# Side-chain replacements in a nanobody designed against HigA

The target was a HigA family addiction module antidote protein from Hyphomicrobiales.

Target sequence: MTISKSPAIHPGEILRQLYLEPLDMSPYALAKHLNIPRTRIERIVTEKLGITADTALRLAKLFKTTPEYWLNLQNAFDIKSAVAVLEADLANIKELEAA

Starting nanobody, numbered sequentially along the chain: EVQLLESGGGEVQPGGSLRLSCAASGFTFSKSYMHWYRQAPGKQREWVSTISKSGFTPYASSVKGRFTISRDNAKNTLYLQMSSLRAEDTAVYYCAKIERSGPLGPRTKYWGQGTLVTVKP

Structure prediction before any mutation:
């Protein structure tokens, strides 16, 4: 399995750059639309908090995406971030041979 | 200095097509999110589409399926392919770059001069 060494892209960057900035929408305004605390959105856009299923469902409803769009971004970030920590350990795991 | 120059506007019949271009300079184009906006006479400037540095391309619902945003990083050029044009697409089209000093900090929007698209009734 080959994982890119480029920096992991946090889903908060995608939310900020592709949705909030083009629409002139503040984190406060988004939180009101989603009926959640402002601090949750602020932590996501500052990349201090990931996107949970709860947040993904709310974003999908508002922006007419699928929830999987957001969760896949989170998964990709999590995998890339974990590889950076685990690279040496993963190198010590041998692939199974086909029977 | 950031410079953005739109071109390719003109007059077109309903159902027609146009391709807009935006020549960019003064920043690292390949690492930037780029945007198209439009402003119809008497209306506020509205977002049309964005292209991320990694290729995500959301569209406003009014243009989805008819417009395609793209970029050529070797030429520092942003494109908007417009098809199935309608009278309501008549507007001055602007490319834009948005910078922010941190995720919650102040932002600066850079605009081109715009290119006029007129769809005859």
């Amino acid at each position: 399995m080959t994982i890119s060494k480029s920096p992991a892209i946090h889903p908060g960057e995608i939310l900020r750059q592709l949705y909030l900035e083009p629409l002139d929408m503040s984190p406060y305004a988004l939180a009101k639309h989603l009926n959640i605390p402002r601090t949750r959105i602020e932590r996501i856009v500052t990349e201090k908090l990931g996107i949970t299923a709860d947040t993904a469902l709310r974003l999908a409803k508002l922006f007419k995406t699928t929830p999987e769009y957001w969760l896949n971004l989170q998964n990709a970030f999590d995998i890339k971030s974990a590889v950076a920590v685990l690279e040496a350990d993963l190198a010590n795991i041998k692939e199974l041979e086909a029977a | 200095e950031v410079q953005l120059l739109e071109s390719g506007g003109g007059e077109v019949q309903p159902g027609g097509s146009l391709r807009l271009s935006c020549a960019a300079s003064g920043f690292t184009f390949s690492k930037s999110y780029m945007h198209w906006y439009r402003q119809a006479p008497g209306k506020q400037r509205e977002w049309v589409s964005t292209i991320s540095k990694s290729g995500f391309t959301p569209y406003a619902s009014s243009v989805k399926g008819r417009f395609t945003i793209s970029r050529d990083n070797a030429k520092n050029t942003l494109y908007l392919q417009m098809s199935s044009l309608r009278a309501e697409d008549t507007a001055v089209y602007y490319c834009a770059k948005i910078e922010r000093s941190g995720p919650l900090g102040p932002r600066t929007k850079y605009w081109g001069q715009g290119t006029l698209v007129t769809v005859k009734p």

All structures and binding outcomes here were computed predictions, not measurements.

## 1. p.Arg107Lys

What p.Arg107Lys did, basically, was leave predicted binding about where it was. This CDR3 replacement kept the positive charge, but neither version of the nanobody could be placed reliably on the target. The starting sequence remained the working design.

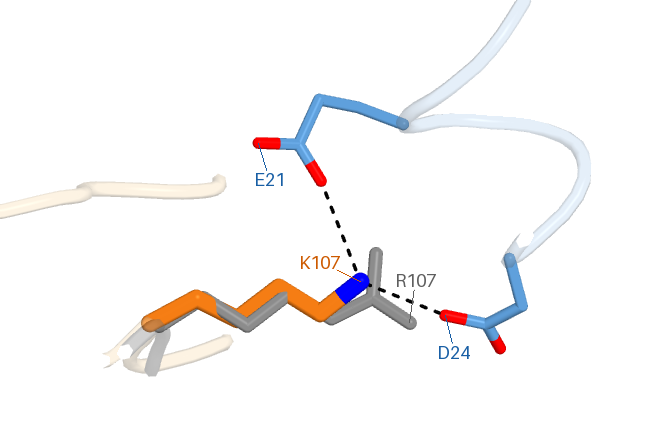
The p.Arg107Lys site with target Glu21 and Asp24, showing the old side chain in gray, the new in orange and target residues in blue. These views use one predicted model apiece and draw its polar contacts as dashes; some don't hold up in repeat predictions, and the text doesn't count them.

## 2. p.Ile98Lys and p.Arg107Asp

Binding was evaluated for p.Ile98Lys with p.Arg107Asp, which hurt it in the prediction. The pair added one charge to CDR3 and reversed another, but no dependable structure explained the loss. Neither was kept.

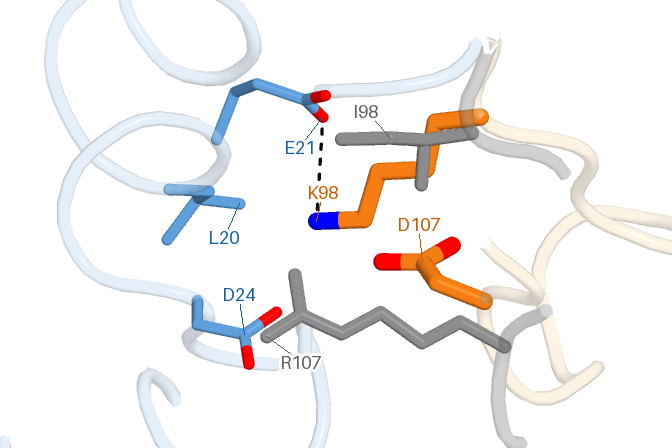
Replacements p.Ile98Lys and p.Arg107Asp with target Leu20, Glu21 and Asp24, the old binder overlaid on the new pose.

## 3. p.Tyr33Phe, p.Ile98Tyr, p.Arg100Phe and p.Arg107His

This variant was predicted to bind less strongly than the working design and was dropped. CDR1 lost a hydroxyl, and CDR3 became more aromatic and less positive, though the contacts remained uncertain.

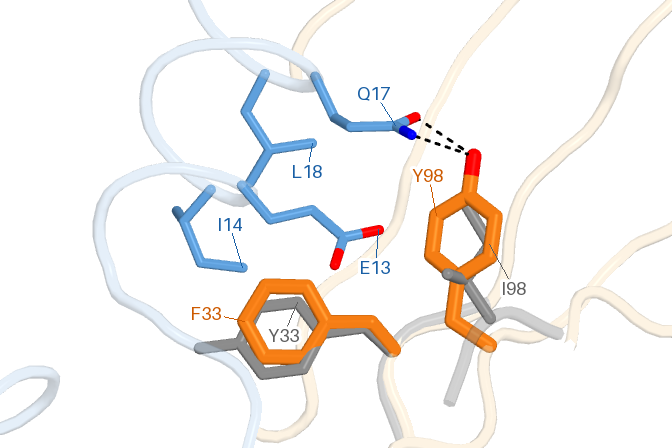
Replacements p.Tyr33Phe and p.Ile98Tyr with target Glu13, Ile14, Gln17 and Leu18, the old binder overlaid on the new pose.

## 4. p.Pro58Leu, p.Ile98Pro, p.Arg107Ala and p.Lys109Arg

Under these replacements, modelled binding was worse, and none was kept. Removing a proline from CDR2 and adding one to CDR3 could have reshaped both loops, but there were no trustworthy contacts to check.

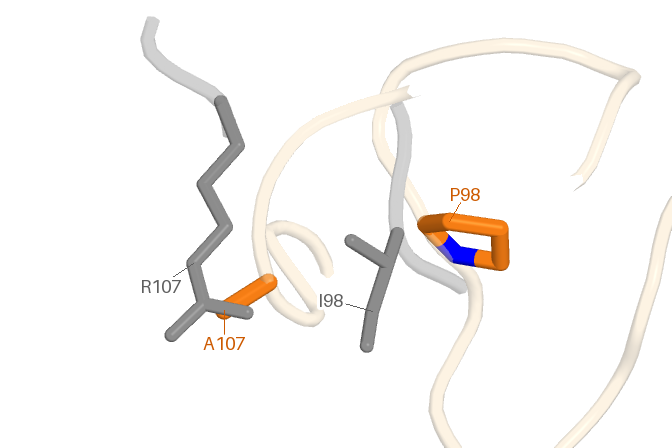
Replacements p.Arg107Ala and p.Ile98Pro, the old binder overlaid on the new pose, with no target residue near enough to draw.

## 5. p.Phe56Leu

What p.Phe56Leu did was boost predicted binding greatly. The nanobody now took a well-defined position, with Leu56 in CDR2 resting against target Ile14 and Leu18. Both side chains are hydrophobic, so leucine probably suited the shape of this patch better than the larger, flat ring. This became the working design.

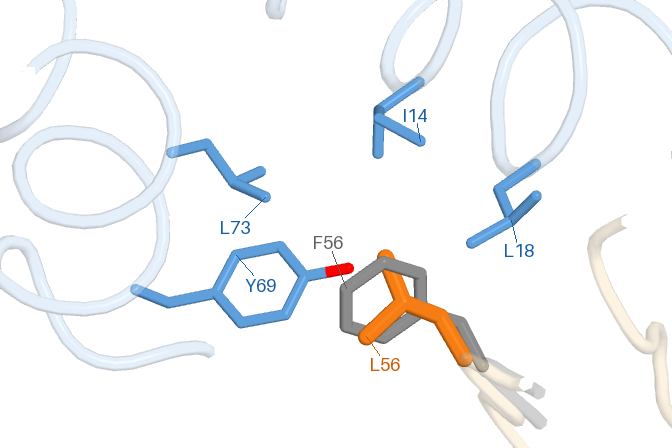
The p.Phe56Leu site with target Ile14, Leu18, Tyr69 and Leu73.

## 6. p.Tyr33Trp, p.Leu56Phe, p.Arg100Lys and p.Arg107Tyr

Binding was computed for this set, which hurt it badly and was discarded. In the working design, Tyr33 hydrogen-bonded to target Glu13, Arg100 formed a salt bridge with target Glu21, and Arg107 paired with target Glu21 and Asp24. The variant had no reliable placement. Restoring Phe56 was a plausible cause, given variant 5, but the other replacements may have contributed.

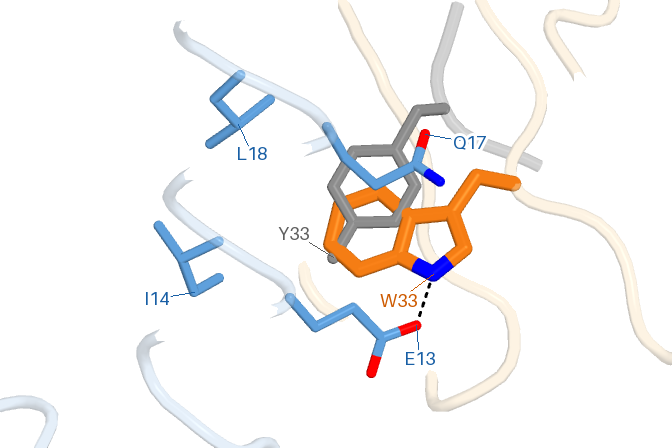
The p.Tyr33Trp site with target Glu13, Ile14, Gln17 and Leu18.

## 7. p.Tyr33Pro and p.Arg107Lys

The variant with p.Tyr33Pro and p.Arg107Lys was predicted to bind more strongly than the working design, and replaced it. Binder Pro33 touched only target Gln17, giving up tyrosine's contacts with Glu13 and Leu18. Binder Lys107 kept the salt bridge to target Asp24 and the hydrogen bond to the Glu21 backbone, but lay against Glu21 instead of pairing with its charge. These contacts did not readily explain the gain.

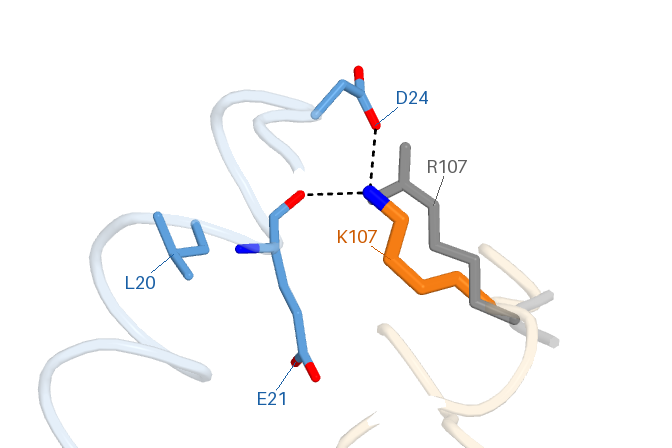
The p.Arg107Lys site with target Leu20, Glu21 and Asp24.

## 8. p.His35Ile and p.Pro103Asp

Under p.His35Ile and p.Pro103Asp, expected binding was far worse, and both were dropped. Binder His35 had touched target Pro22, and binder Pro103 had rested on target Arg16 and Thr46. The variant's position was uncertain. Aspartate might seem a good partner for arginine, but losing proline may have loosened CDR3.

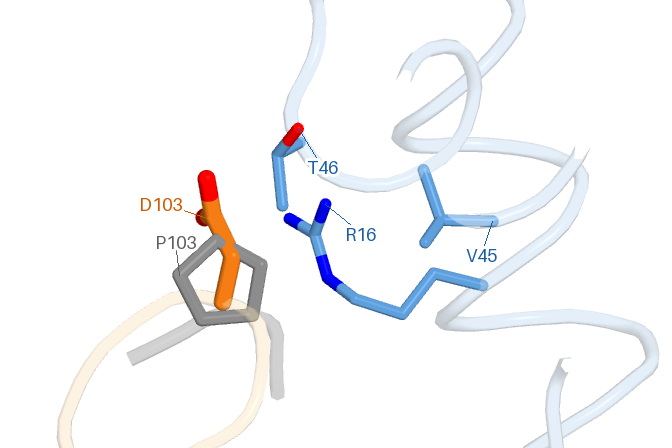
The p.Pro103Asp site with target Arg16, Val45 and Thr46.

## 9. p.Arg100Tyr

What p.Arg100Tyr did was reduce predicted binding sharply. Binder Arg100 had formed a salt bridge with target Glu21, which neutral tyrosine cannot do, and the complex was no longer well defined. This single replacement suggested that positive charge mattered here, and arginine stayed.

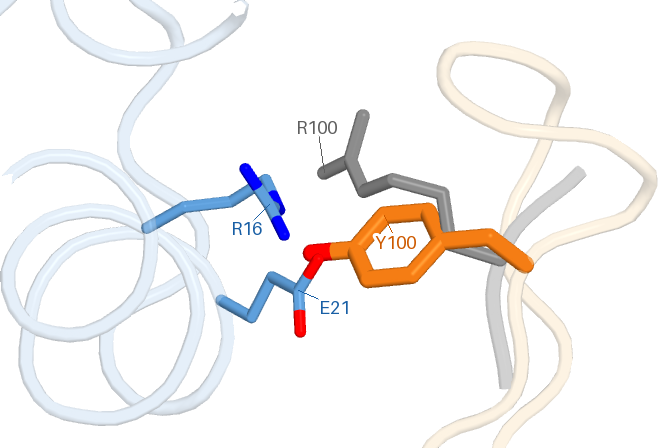
Replacement p.Arg100Tyr with target Arg16 and Glu21, the variant overlaid on the earlier design's pose.

## 10. p.Leu104His

Binding was modelled for p.Leu104His, which hurt it severely. Leu104 in CDR3 had sat against target Thr46, whereas histidine only grazed target Glu42. The polar ring apparently could not reproduce leucine's nonpolar fit, and it was not kept.

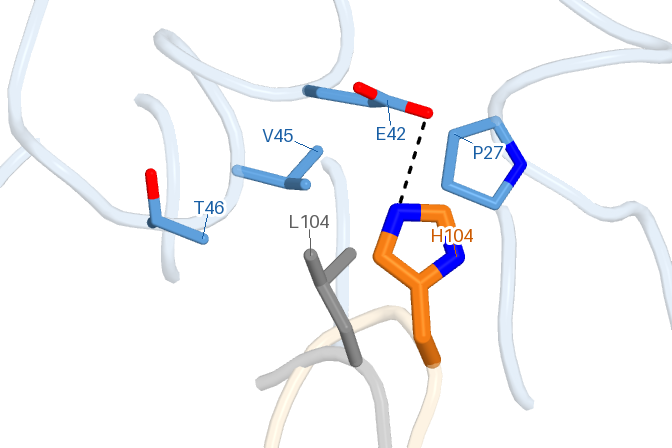
The p.Leu104His site with target Pro27, Glu42, Val45 and Thr46.

## 11. p.Pro33Tyr and p.Leu56Glu

This variant was predicted to bind far less strongly than the working design and was set aside. Binder Tyr33 regained its earlier contacts, but Glu56 reached target Leu18 without touching Ile14. Binder Pro58 also lost target Tyr19, while Lys107 traded its packing and backbone hydrogen bond at target Glu21 for a salt bridge. Since variant 5 had accommodated Tyr33, the charge on a hydrophobic patch was the likelier problem.

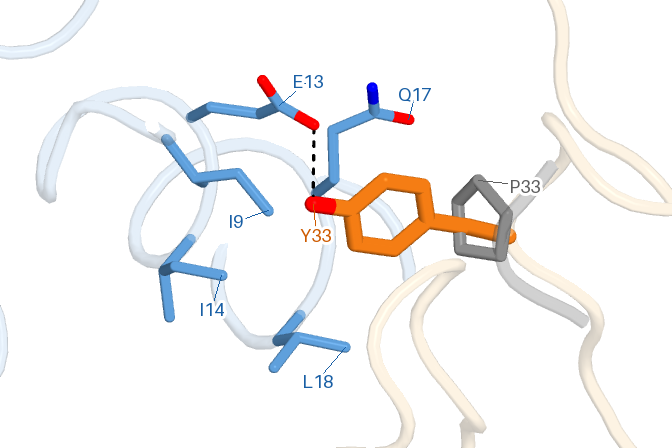
The p.Pro33Tyr site with target Ile9, Glu13, Ile14, Gln17 and Leu18.

## 12. p.Leu56Ile and p.Lys107Tyr

Under p.Leu56Ile and p.Lys107Tyr, computed binding was far worse, and no dependable arrangement emerged. Tyrosine removed the charge that had paired with target Asp24. Isoleucine branches nearer the backbone than leucine and may have fitted target Ile14 and Leu18 poorly. The effects could not be separated, and neither replacement was retained.

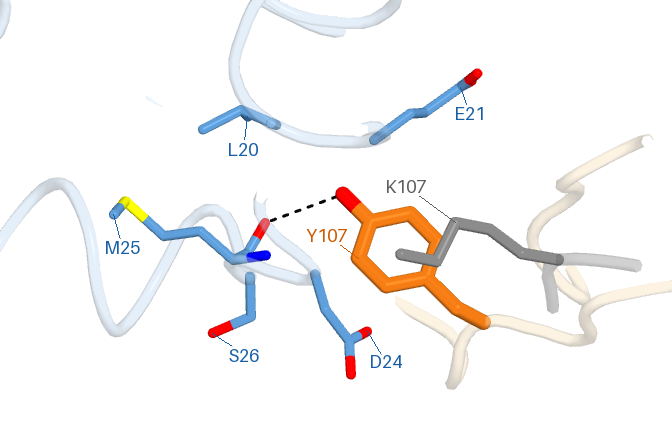
The p.Lys107Tyr site with target Leu20, Glu21, Asp24, Met25 and Ser26.

## 13. p.Pro58Ile and p.Lys107Pro

What this pair did was cut predicted binding steeply, so the working design stood. Binder Pro58 had nestled against target Leu18 and Tyr19, but the variant's contacts were unresolved. Proline at binder position 107 could not keep the salt bridge to target Asp24 and may also have distorted CDR3.

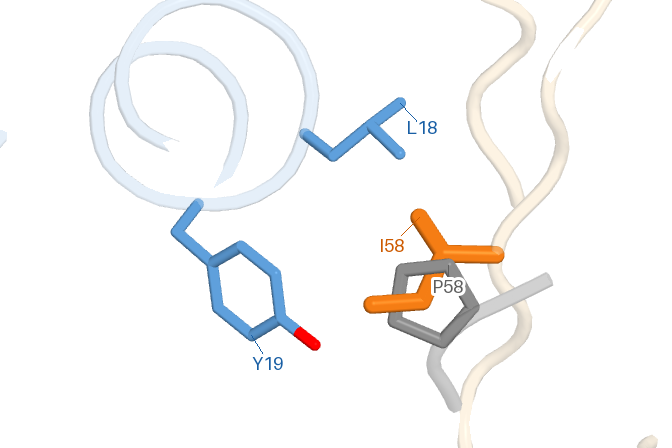
The p.Pro58Ile site with target Leu18 and Tyr19.

## 14. p.His35Ile and p.Pro58Ile

Binding was evaluated for p.His35Ile with p.Pro58Ile, which weakened it in the model, and neither was kept. Binder Ile35 still met target Pro22, and Ile58 still met target Leu18 and Tyr19. Elsewhere, binder Thr50 gained contact with target Pro22, but Leu56 and Lys107 lost their packing against target Leu18 and Glu21, respectively. The decline was milder than in variants 8 and 13, suggesting that p.Pro103Asp and p.Lys107Pro had contributed to those larger losses.

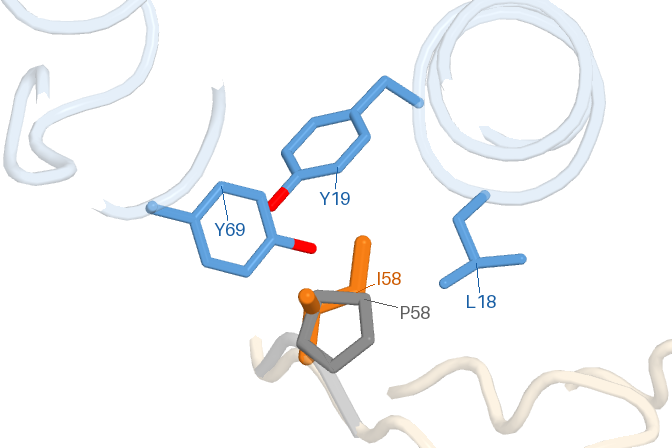
The p.Pro58Ile site with target Leu18, Tyr19 and Tyr69.

## 15. p.Ser52Thr, p.Ser54Pro, p.Leu56Asp and p.Lys107Val

This variant was expected to bind far less strongly than the working design and was discarded. It could not be positioned with confidence. Likely costs included an acid facing target Ile14 and Leu18 and the loss of the charged partner for target Asp24. Replacing binder Ser52 and Ser54, near target Leu18 and Ile9, may also have disturbed CDR2.

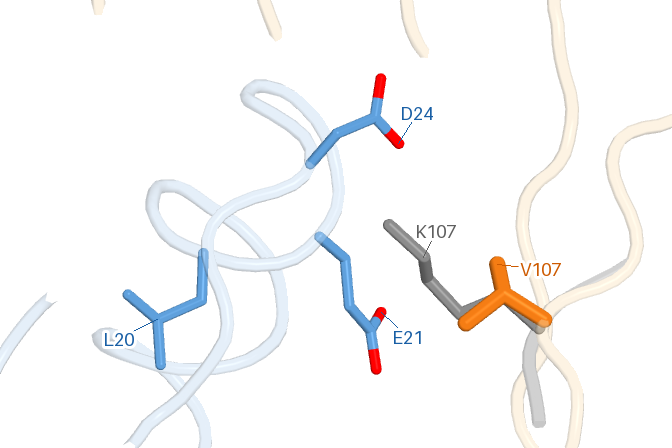
Replacement p.Lys107Val with target Leu20, Glu21 and Asp24, the variant overlaid on the earlier design's pose.

## 16. p.Lys53His, p.Ile98Phe, p.Arg100His and p.Pro103Asn

Under these replacements, predicted binding was far worse, and none was carried forward. Binder Lys53 and Arg100 had formed salt bridges with target Glu13 and Glu21, which mostly uncharged histidine would struggle to maintain. Binder Ile98 had also touched target Glu21, and Pro103 target Arg16 and Thr46. Without a reliable new structure, no single cause could be assigned.

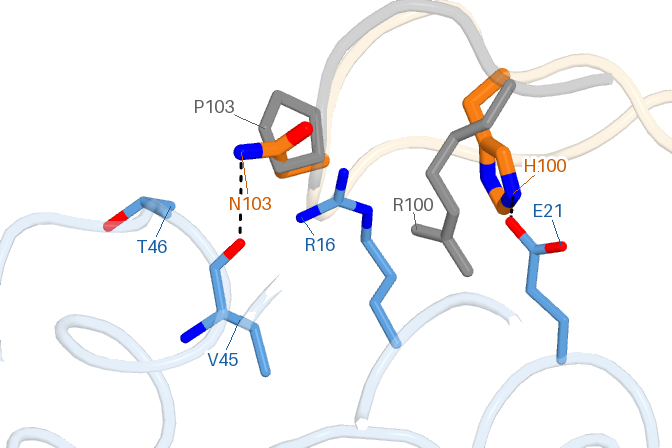
Replacements p.Pro103Asn and p.Arg100His with target Arg16, Glu21, Val45 and Thr46.

## 17. p.Pro33Tyr, p.Thr50Ser, p.Ser54Asp and p.Arg100Lys

What this set did was boost predicted binding, and it became the working design. Binder Tyr33 hydrogen-bonded to target Glu13 and spread across Ile14, Gln17 and Leu18, where proline had reached only Gln17. Binder Asp54 sat more closely against target Ile9, Ser50 merely brushed target Leu18 and Pro22, and Lys100 preserved the salt bridge to target Glu21. Target Pro22 gained contact with binder Ile98 and lost it with Trp47. Tyrosine's broader coverage was a plausible benefit, though it was not isolated.

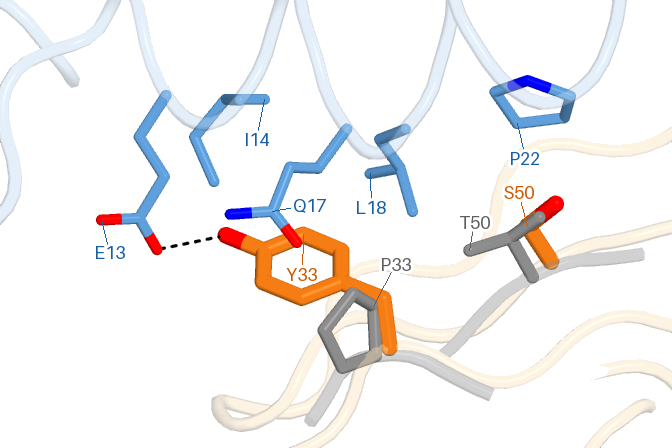
Replacements p.Pro33Tyr and p.Thr50Ser with target Glu13, Ile14, Gln17, Leu18 and Pro22.

## 18. p.Pro58Trp and p.Pro103Gln

Binding was computed for p.Pro58Trp with p.Pro103Gln, which hurt it greatly, and both were dropped. Binder Trp58 kept target Leu18 and Tyr19 and added Leu23 and Phe63, while binder Gln103 still met target Arg16 and Thr46. However, binder Tyr37 and Ile98 lost their packing against target Pro22, and Leu56 lost target Leu18. The bulky ring may have displaced its neighbours, or losing the prolines may have loosened the loops.

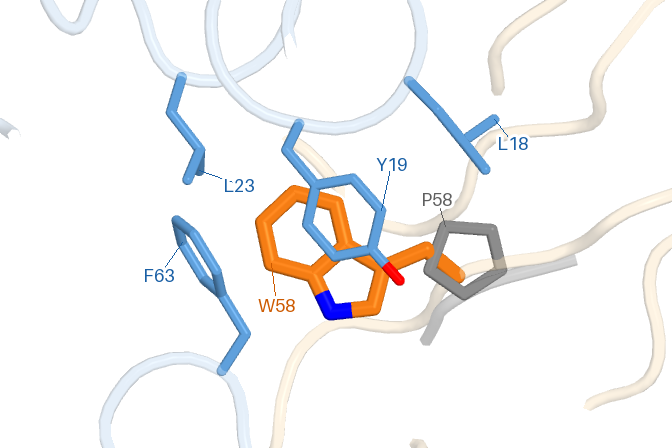
The p.Pro58Trp site with target Leu18, Tyr19, Leu23 and Phe63.

## The final design and what the predictions favored

Variant 17 was the best overall, with far better predicted binding than the start. It carried p.Thr50Ser, p.Ser54Asp, p.Phe56Leu, p.Arg100Lys and p.Arg107Lys, with position 33 back to tyrosine.

Final sequence: EVQLLESGGGEVQPGGSLRLSCAASGFTFSKSYMHWYRQAPGKQREWVSSISKDGLTPYASSVKGRFTISRDNAKNTLYLQMSSLRAEDTAVYYCAKIEKSGPLGPKTKYWGQGTLVTVKP

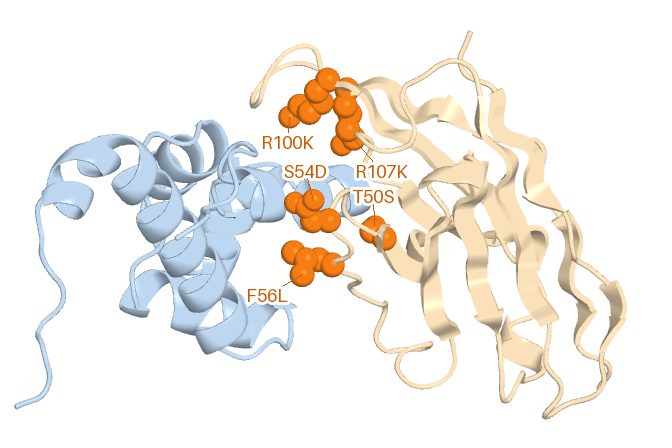
The whole final complex, with the target pale blue, the binder pale orange and side chains that differ from the start as orange spheres.

The predictions favored a close nonpolar fit over target Ile14, Leu18, Tyr19 and Pro22. Binder Leu56 gave the clearest single gain, and every variant replacing Pro58 fared worse. Binder Tyr33 added packing and a hydrogen bond, although proline was tolerated there. Binder His35, Ile98 and framework Tyr37 surrounded target Pro22.

They also favored positive side chains opposite the target's acids: binder Lys53 for Glu13, lysine or arginine at 100 for Glu21, and Lys107 and Lys109 for Asp24. Near target Thr46, they favored keeping binder Pro103 and Leu104.

Single replacements argued against phenylalanine at binder position 56, tyrosine at 100 and histidine at 104. Combined replacements argued, less directly, against acids at 56, losing the positive charge at 107, and bulk at 58 that gained contacts at the expense of existing ones.